The site on this target, a gene transfer agent protein from Paracoccaceae, poses a mixed chemical problem. Its strands and neighboring loops expose leucine, phenylalanine and methionine among arginines and other polar residues, so a minibinder must cover nonpolar surface while accommodating charge.

Target sequence: MQTEFRALLTGSAEVTALVPAARINWKEHPQDAPFPAIILHLIGNAPGLTQQGPTSLWSGRVQVDCLALDYATAAQIGAAVTRLLNGYRGGGFRGVFLASTRDDQDTGASDRPFLISTDFMTHWRET

Starting binder: SYFSDRDWRRYIRVIRRLDRELVRLRADPRYAGYSNRELRRILRPYAGDMPEPADHYLRALLD

Here is the predicted structure of the unmutated complex.
Amino acid sequence: MQTEFRALLTGSAEVTALVPAARINWKEHPQDAPFPAIILHLIGNAPGLTQQGPTSLWSGRVQVDCLALDYATAAQIGAAVTRLLNGYRGGGFRGVFLASTRDDQDTGASDRPFLISTDFMTHWRET
Amino acid sequence: SYFSDRDWRRYIRVIRRLDRELVRLRADPRYAGYSNRELRRILRPYAGDMPEPADHYLRALLD
């Protein structure tokens, strides 16, 4: 699921025009790494009970953090990500849906970037 | 709005309920001829207070 989720973002011309593919990563934004950036977090992923055997529908929560040095840029990235992902179906994804959006500022980074944090529900099946 | 960890856990409980009810319906001969669209309609009341997320799940599962 994670590799395919990142590939949706890196394969989008709209998203990569705002955030180079090399700046779209799982886990953490390294100290001194450049902005803008996208950081992906898997918050949870649960298999369904209706599958018998190895192929299950997985229901997940992915947090997409859009980081930039000004708020308008962070919001622009968040909007592009939402246009790409909300309602998406393709590959193993049976559905991707916007759950919530919030804004924040990362006070732990020396540059204190603005953060648009958007959660997506994912429904994914390995096939 | 904000989707909290509590909202996520509540959503997982709804998904589990929908899964159990679907297993029950598929085991019942009275529903053997029902389409997936008809099964979704029957299952929607089990969504509780999360009708939209549950609909997304049922479409992902049954479509």

All structures and binding outcomes here are computed, and none is measured. Each trial modifies the reference, the best design so far. Target residues are labeled as such, and all others belong to the binder.

## Trial 1: Asp19 and Asp63

If Asp19 to Thr and Asp63 to Gln are tested together, they should come out far behind the reference. Asp19, in helix 1, packs against target Leu49 and Thr50 and hydrogen-bonds to the Leu49 backbone. The backbone of terminal Asp63 bonds to target Arg94. The variant has no reliable pose, and neither substitution can be singled out.

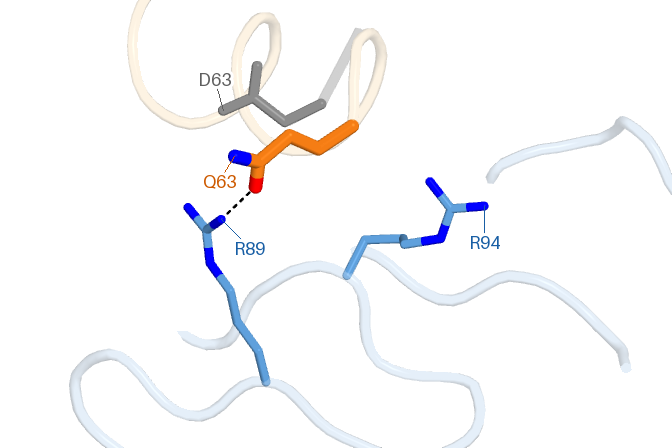
Asp63 to Gln near target Arg89 and Arg94, with the old side chain gray, the new one orange and target residues blue. In every panel, a dashed line is a polar contact in that particular model; some don't hold up in repeat predictions, and the text doesn't count them.

## Trial 2: Asp49

Consider Asp49 to Glu, which leaves predicted binding about the same. This loop position makes no persistent target contact with either acid, so the extra methylene probably matters little. Asp49 stays.

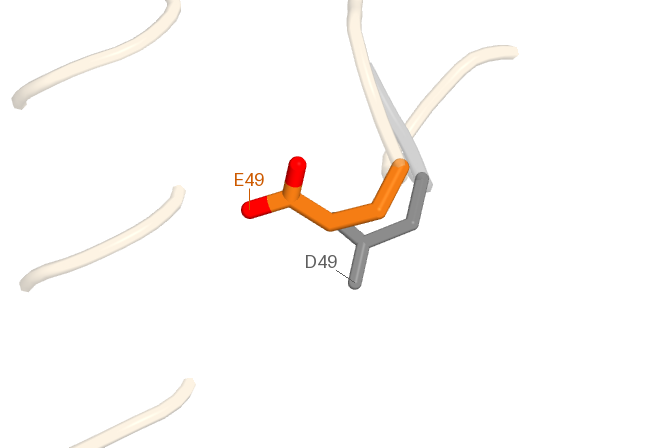
Asp49 to Glu, with no target residue close enough to draw.

## Trial 3: Asp19

With Asp19 to Trp, the binder is predicted to grip the target less well. Trp keeps the hydrogen bond and packing of Asp and adds target Gln51, while Trp8 reaches target Ser59. These gains do not explain the decline, and Asp19 stays.

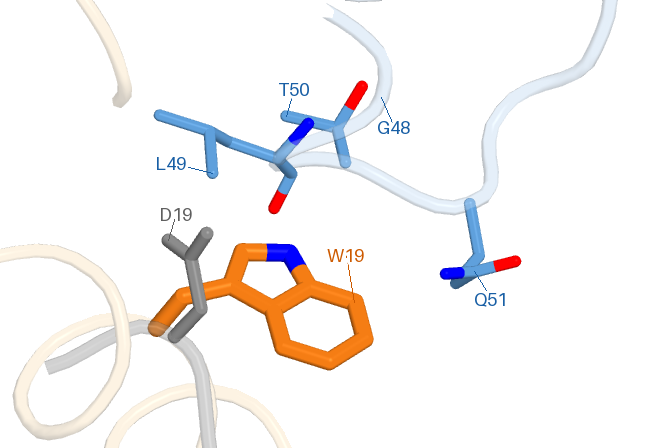
Asp19 to Trp beside target Gly48, Leu49, Thr50 and Gln51.

## Trial 4: Asp63

Relative to the reference, Asp63 to Phe seems to strongly disfavor predicted complex formation. No dependable pose emerges. Phe could in principle keep the backbone bond to target Arg94, so the missing negative charge near target arginines may be responsible. The Gln variant in trial 1 also lacks that charge.

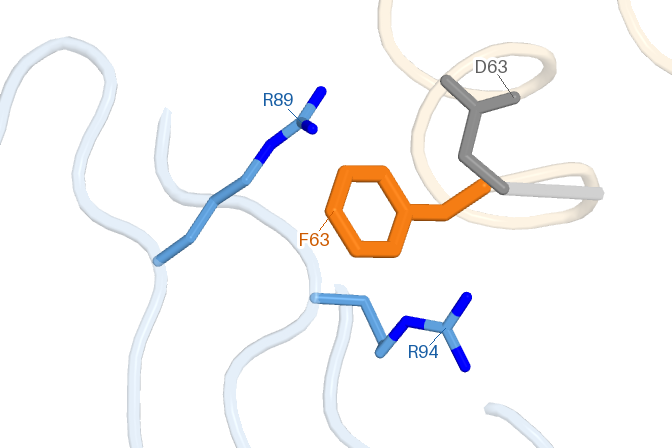
Asp63 to Phe near target Arg89 and Arg94.

## Trial 5: Tyr2

Tyr2 to Leu weakens predicted binding. Both side chains pack against target Arg102 from the N-terminal loop, while Asp19 loses its contact with target Thr50. The local contacts offer no clear cause, and Tyr2 stays.

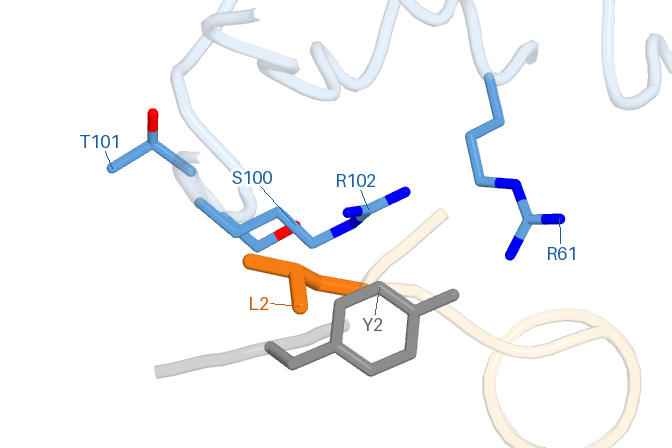
Tyr2 to Leu near target Arg61, Ser100, Thr101 and Arg102.

## Trial 6: His56

If His56 to Leu is tested, it should fall behind the reference. This helix 3 position touches target Phe97 either way, and Asp19 again loses target Thr50. A flat imidazole may suit the phenyl ring better than a branched side chain does.

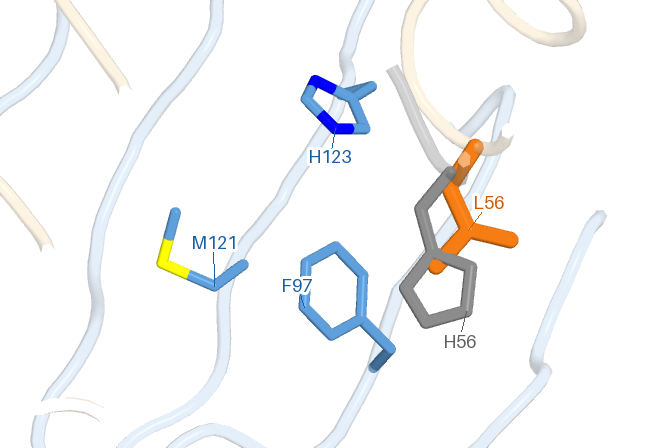
His56 to Leu near target Phe97, Met121 and His123.

## Trial 7: Ile12

Next is Ile12 to Glu, which helps predicted binding. Ile12, in helix 1, only grazes target Ala46, and Glu makes no lasting contact. Elsewhere, Phe3 gains a backbone-to-backbone hydrogen bond with target Ala99, Trp8 trades target Gly60 for Ala99, Asp19 gains target Gly48, and Arg16 loses its packing against target Leu49.

The benefit appears indirect, perhaps because a water-compatible side chain here lets the helix settle differently. This variant becomes the reference.

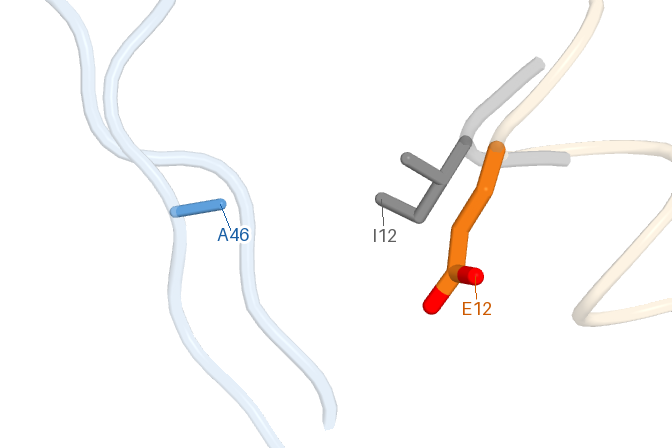
Ile12 to Glu near target Ala46.

## Trial 8: Tyr2

With Tyr2 to Phe, the modelled grip is worse. Tyr2 now only brushes target Ala99 and Ser100, whereas Phe packs against target Arg102 in a shifted pose. Phe3 gains target Arg61 but loses target Met121 and Ala99, backbone bond included, while Trp8 gains target Gly44 and Asn45. Both Leu and Phe lack the hydroxyl of Tyr, which may help position this loop.

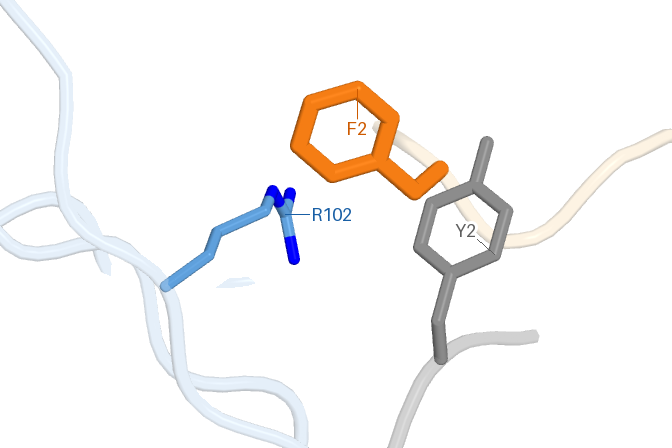
Tyr2 to Phe near target Arg102, with the old binder laid onto the new pose.

## Trial 9: Ala60 and Leu61

Against the reference, Ala60 to Leu with Leu61 to Gln seems to disfavor the modelled complex sharply. In helix 3, Ala60 packs against target Arg94 and His123 and bonds to Arg94 through its backbone, while Leu61 meets target Leu57. The variant yields no trustworthy pose. Crowding at position 60 and added polarity at 61 are both plausible causes.

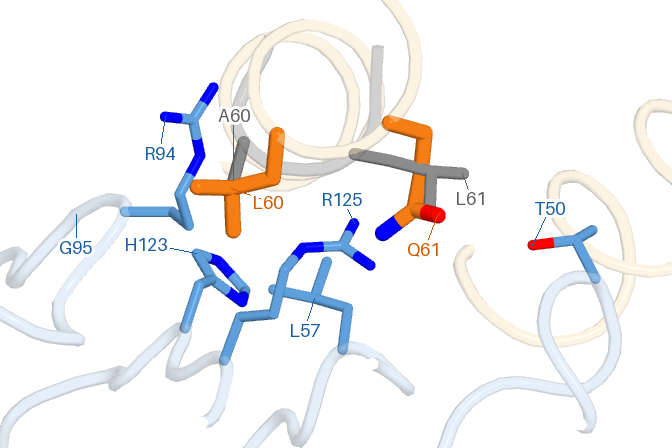
Ala60 to Leu and Leu61 to Gln, laid onto the reference pose near target Leu57, Arg94 and His123.

## Trial 10: Ala60

Ala60 to Asp greatly weakens predicted binding. Although an acid might seem suited to target Arg94, no reliable pose replaces the close packing of Ala. Both Asp and Leu are larger than Ala, suggesting that space here is limited.

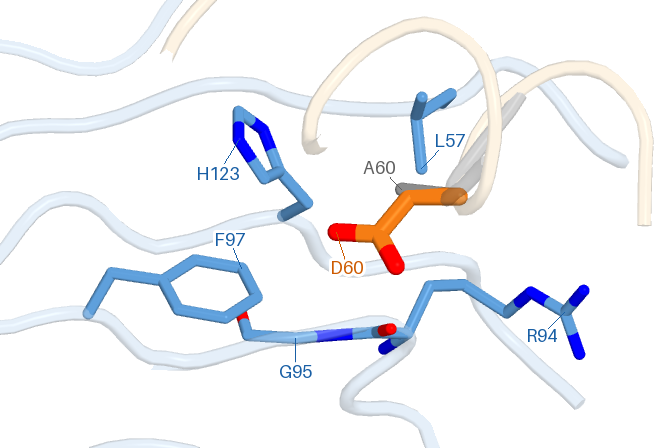
Ala60 to Asp, laid onto the reference pose near target Arg94, Phe97 and His123.

## Trial 11: Leu22 and Tyr57

If Leu22 to Glu and Tyr57 to Trp are tested together, they should trail the reference by a wide margin. Leu22 in helix 1 touches target Thr50, and Tyr57 in helix 3 rests against target His123. The variant cannot be placed with confidence. Either the new charge or the larger ring could be responsible.

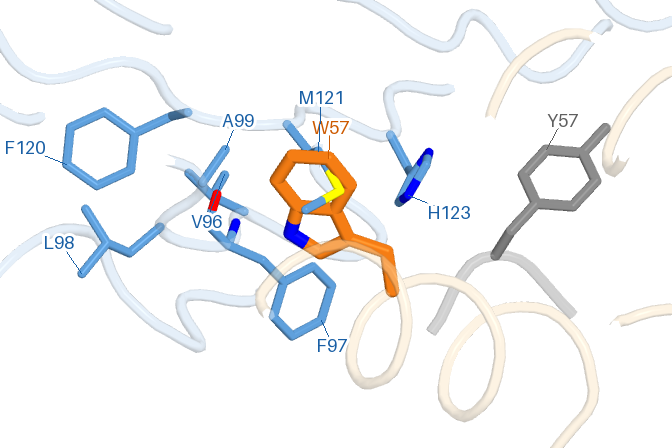
Tyr57 to Trp, laid onto the reference pose near target Phe97, Met121 and His123.

## Trial 12: Leu22 and Pro51

Consider Leu22 to His with Pro51 to Arg, a pair that helps predicted binding. His22 keeps the packing against target Thr50 and adds a hydrogen bond to it, which Leu's side chain cannot make. Position 51, in helix 3, has no stable target contact with either residue. Trp8 gains target Asp119, and Val23 gains target Leu49. The new bond may contribute, but neither substitution is isolated, and both enter the reference.

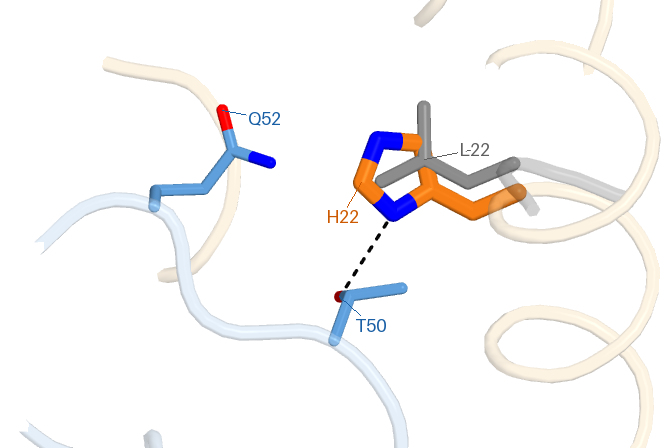
Leu22 to His near target Thr50 and Gln52.

## Trial 13: Pro53

With Pro53 to Leu, the binder is expected to hold the target less tightly. Pro53, in helix 3, packs against target Met121, which Leu scarcely reaches. Trp8 loses target Asp119, and Arg26 loses a hydrogen bond to target Gln52. The rigid proline ring may help set the local geometry, and it stays.

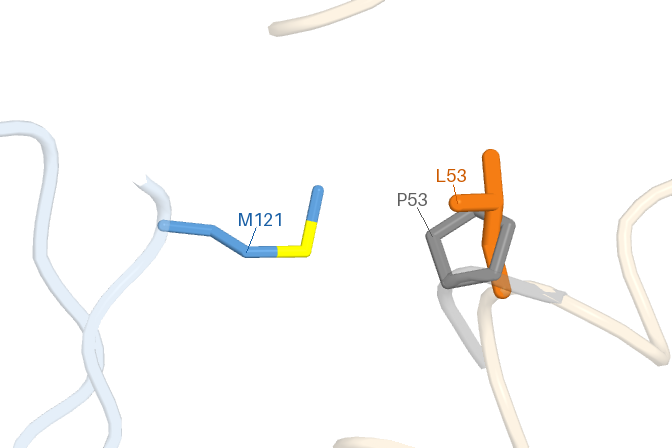
Pro53 to Leu beside target Met121.

## Trial 14: Tyr11

Compared with the reference, Tyr11 to Leu seems to strongly disfavor the computed complex. Leu keeps this helix 1 contact with target Met121 but loses the hydrogen bond to target His123. Phe3, His22 and Val23 also lose packing against target Met121, Thr50 and Leu49, respectively. Tyrosine's ring and hydroxyl probably anchor the helix in a way that Leu cannot.

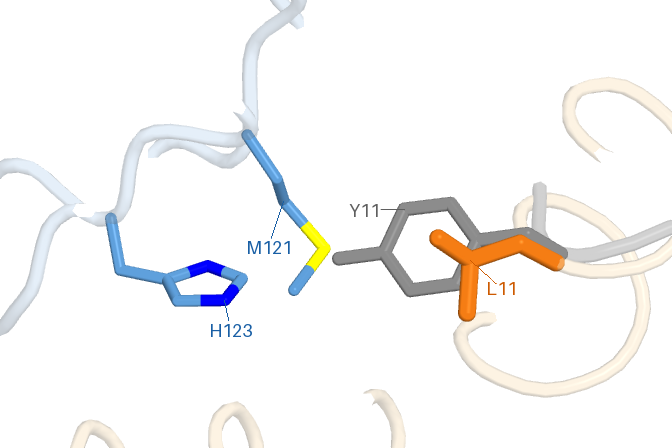
Tyr11 to Leu beside target Met121 and His123.

## Trial 15: Trp8

Trp8 to Phe strengthens predicted binding. The smaller ring, in helix 1, keeps target Arg61, Ala99, Asp119 and Met121 and adds target Ser100. Tyr2 gains target Leu98 and Thr101, and Phe3 gains target Phe97. Phe3 and Pro53 lose target Met121, and the salt bridge from Asp5 to target Arg61 disappears. Reduced bulk may let the N-terminal loop lie closer to the strand. This variant becomes the reference.

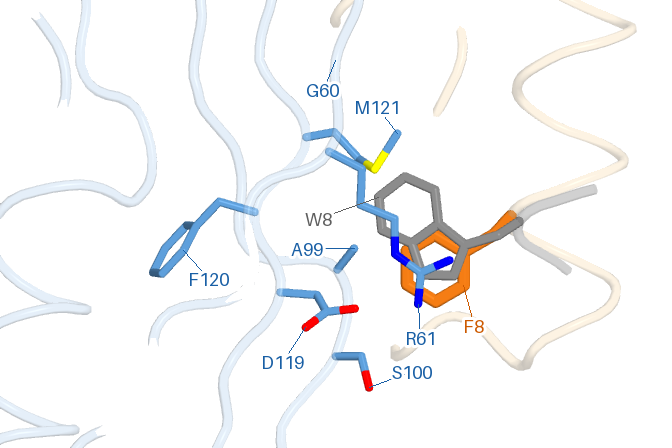
Trp8 to Phe among target Arg61, Ala99, Ser100, Asp119 and Met121.

## Trial 16: Phe3

If Phe3 to Met is tested, it should land far behind the reference. Met keeps the loop's packing and backbone bond with target Ala99 but exchanges target Phe97 for Met121. Phe8 loses target Ser100, and Tyr11 loses packing against target Phe97 and His123. The Asp5 salt bridge returns without compensating, which suggests that aromatic packing around target Phe97 matters more.

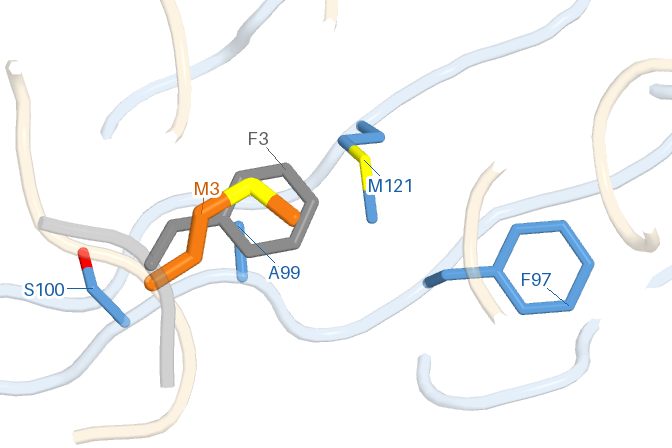
Phe3 to Met near target Phe97, Ala99, Ser100 and Met121.

## The final design

The best design comes from trial 15 and carries Trp8 to Phe, Ile12 to Glu, Leu22 to His and Pro51 to Arg. Its interface is modelled with confidence, and its predicted binding is far better than that of the starting binder.

Final binder: SYFSDRDFRRYERVIRRLDREHVRLRADPRYAGYSNRELRRILRPYAGDMREPADHYLRALLD

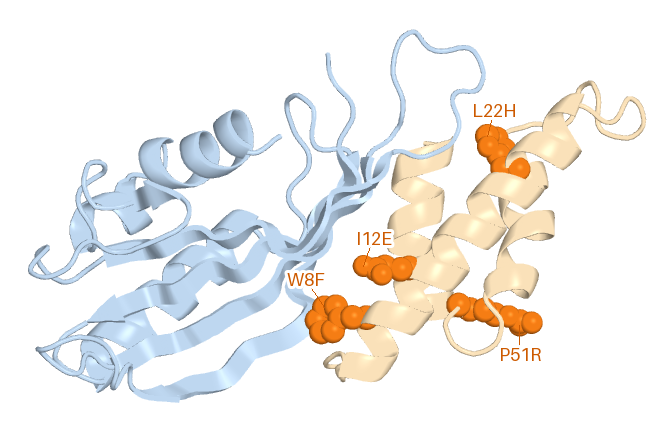
The final complex, with the target pale blue, the binder pale orange and side chains that differ from the start as orange spheres.

## What the predictions favor

The predictions favor aromatic side chains along the target's strands: Tyr2 against target Leu98 and Thr101, Phe3 against target Phe97 and Ala99, and Phe rather than Trp at position 8. Tyr11 supplies both packing and a hydrogen bond to target His123.

In helix 3, they favor Pro53, the His56 ring against target Phe97 and a small Ala60, followed by acidic Asp63 near target Arg94. Tyr57 and Leu61 cover target Leu57, though neither is varied alone. Asp19 and Val23 hold the target loop at Leu49. Glu suits position 12, and His22 with Arg51 is favored as a pair, although none of these three is a steady contact in the final model.

The substitutions predicted to be costliest are a nonaromatic residue at position 3 or 11, a larger one at 60 and Phe in place of the acid at 63. Added contacts alone, as with Trp19, do not ensure better predicted binding.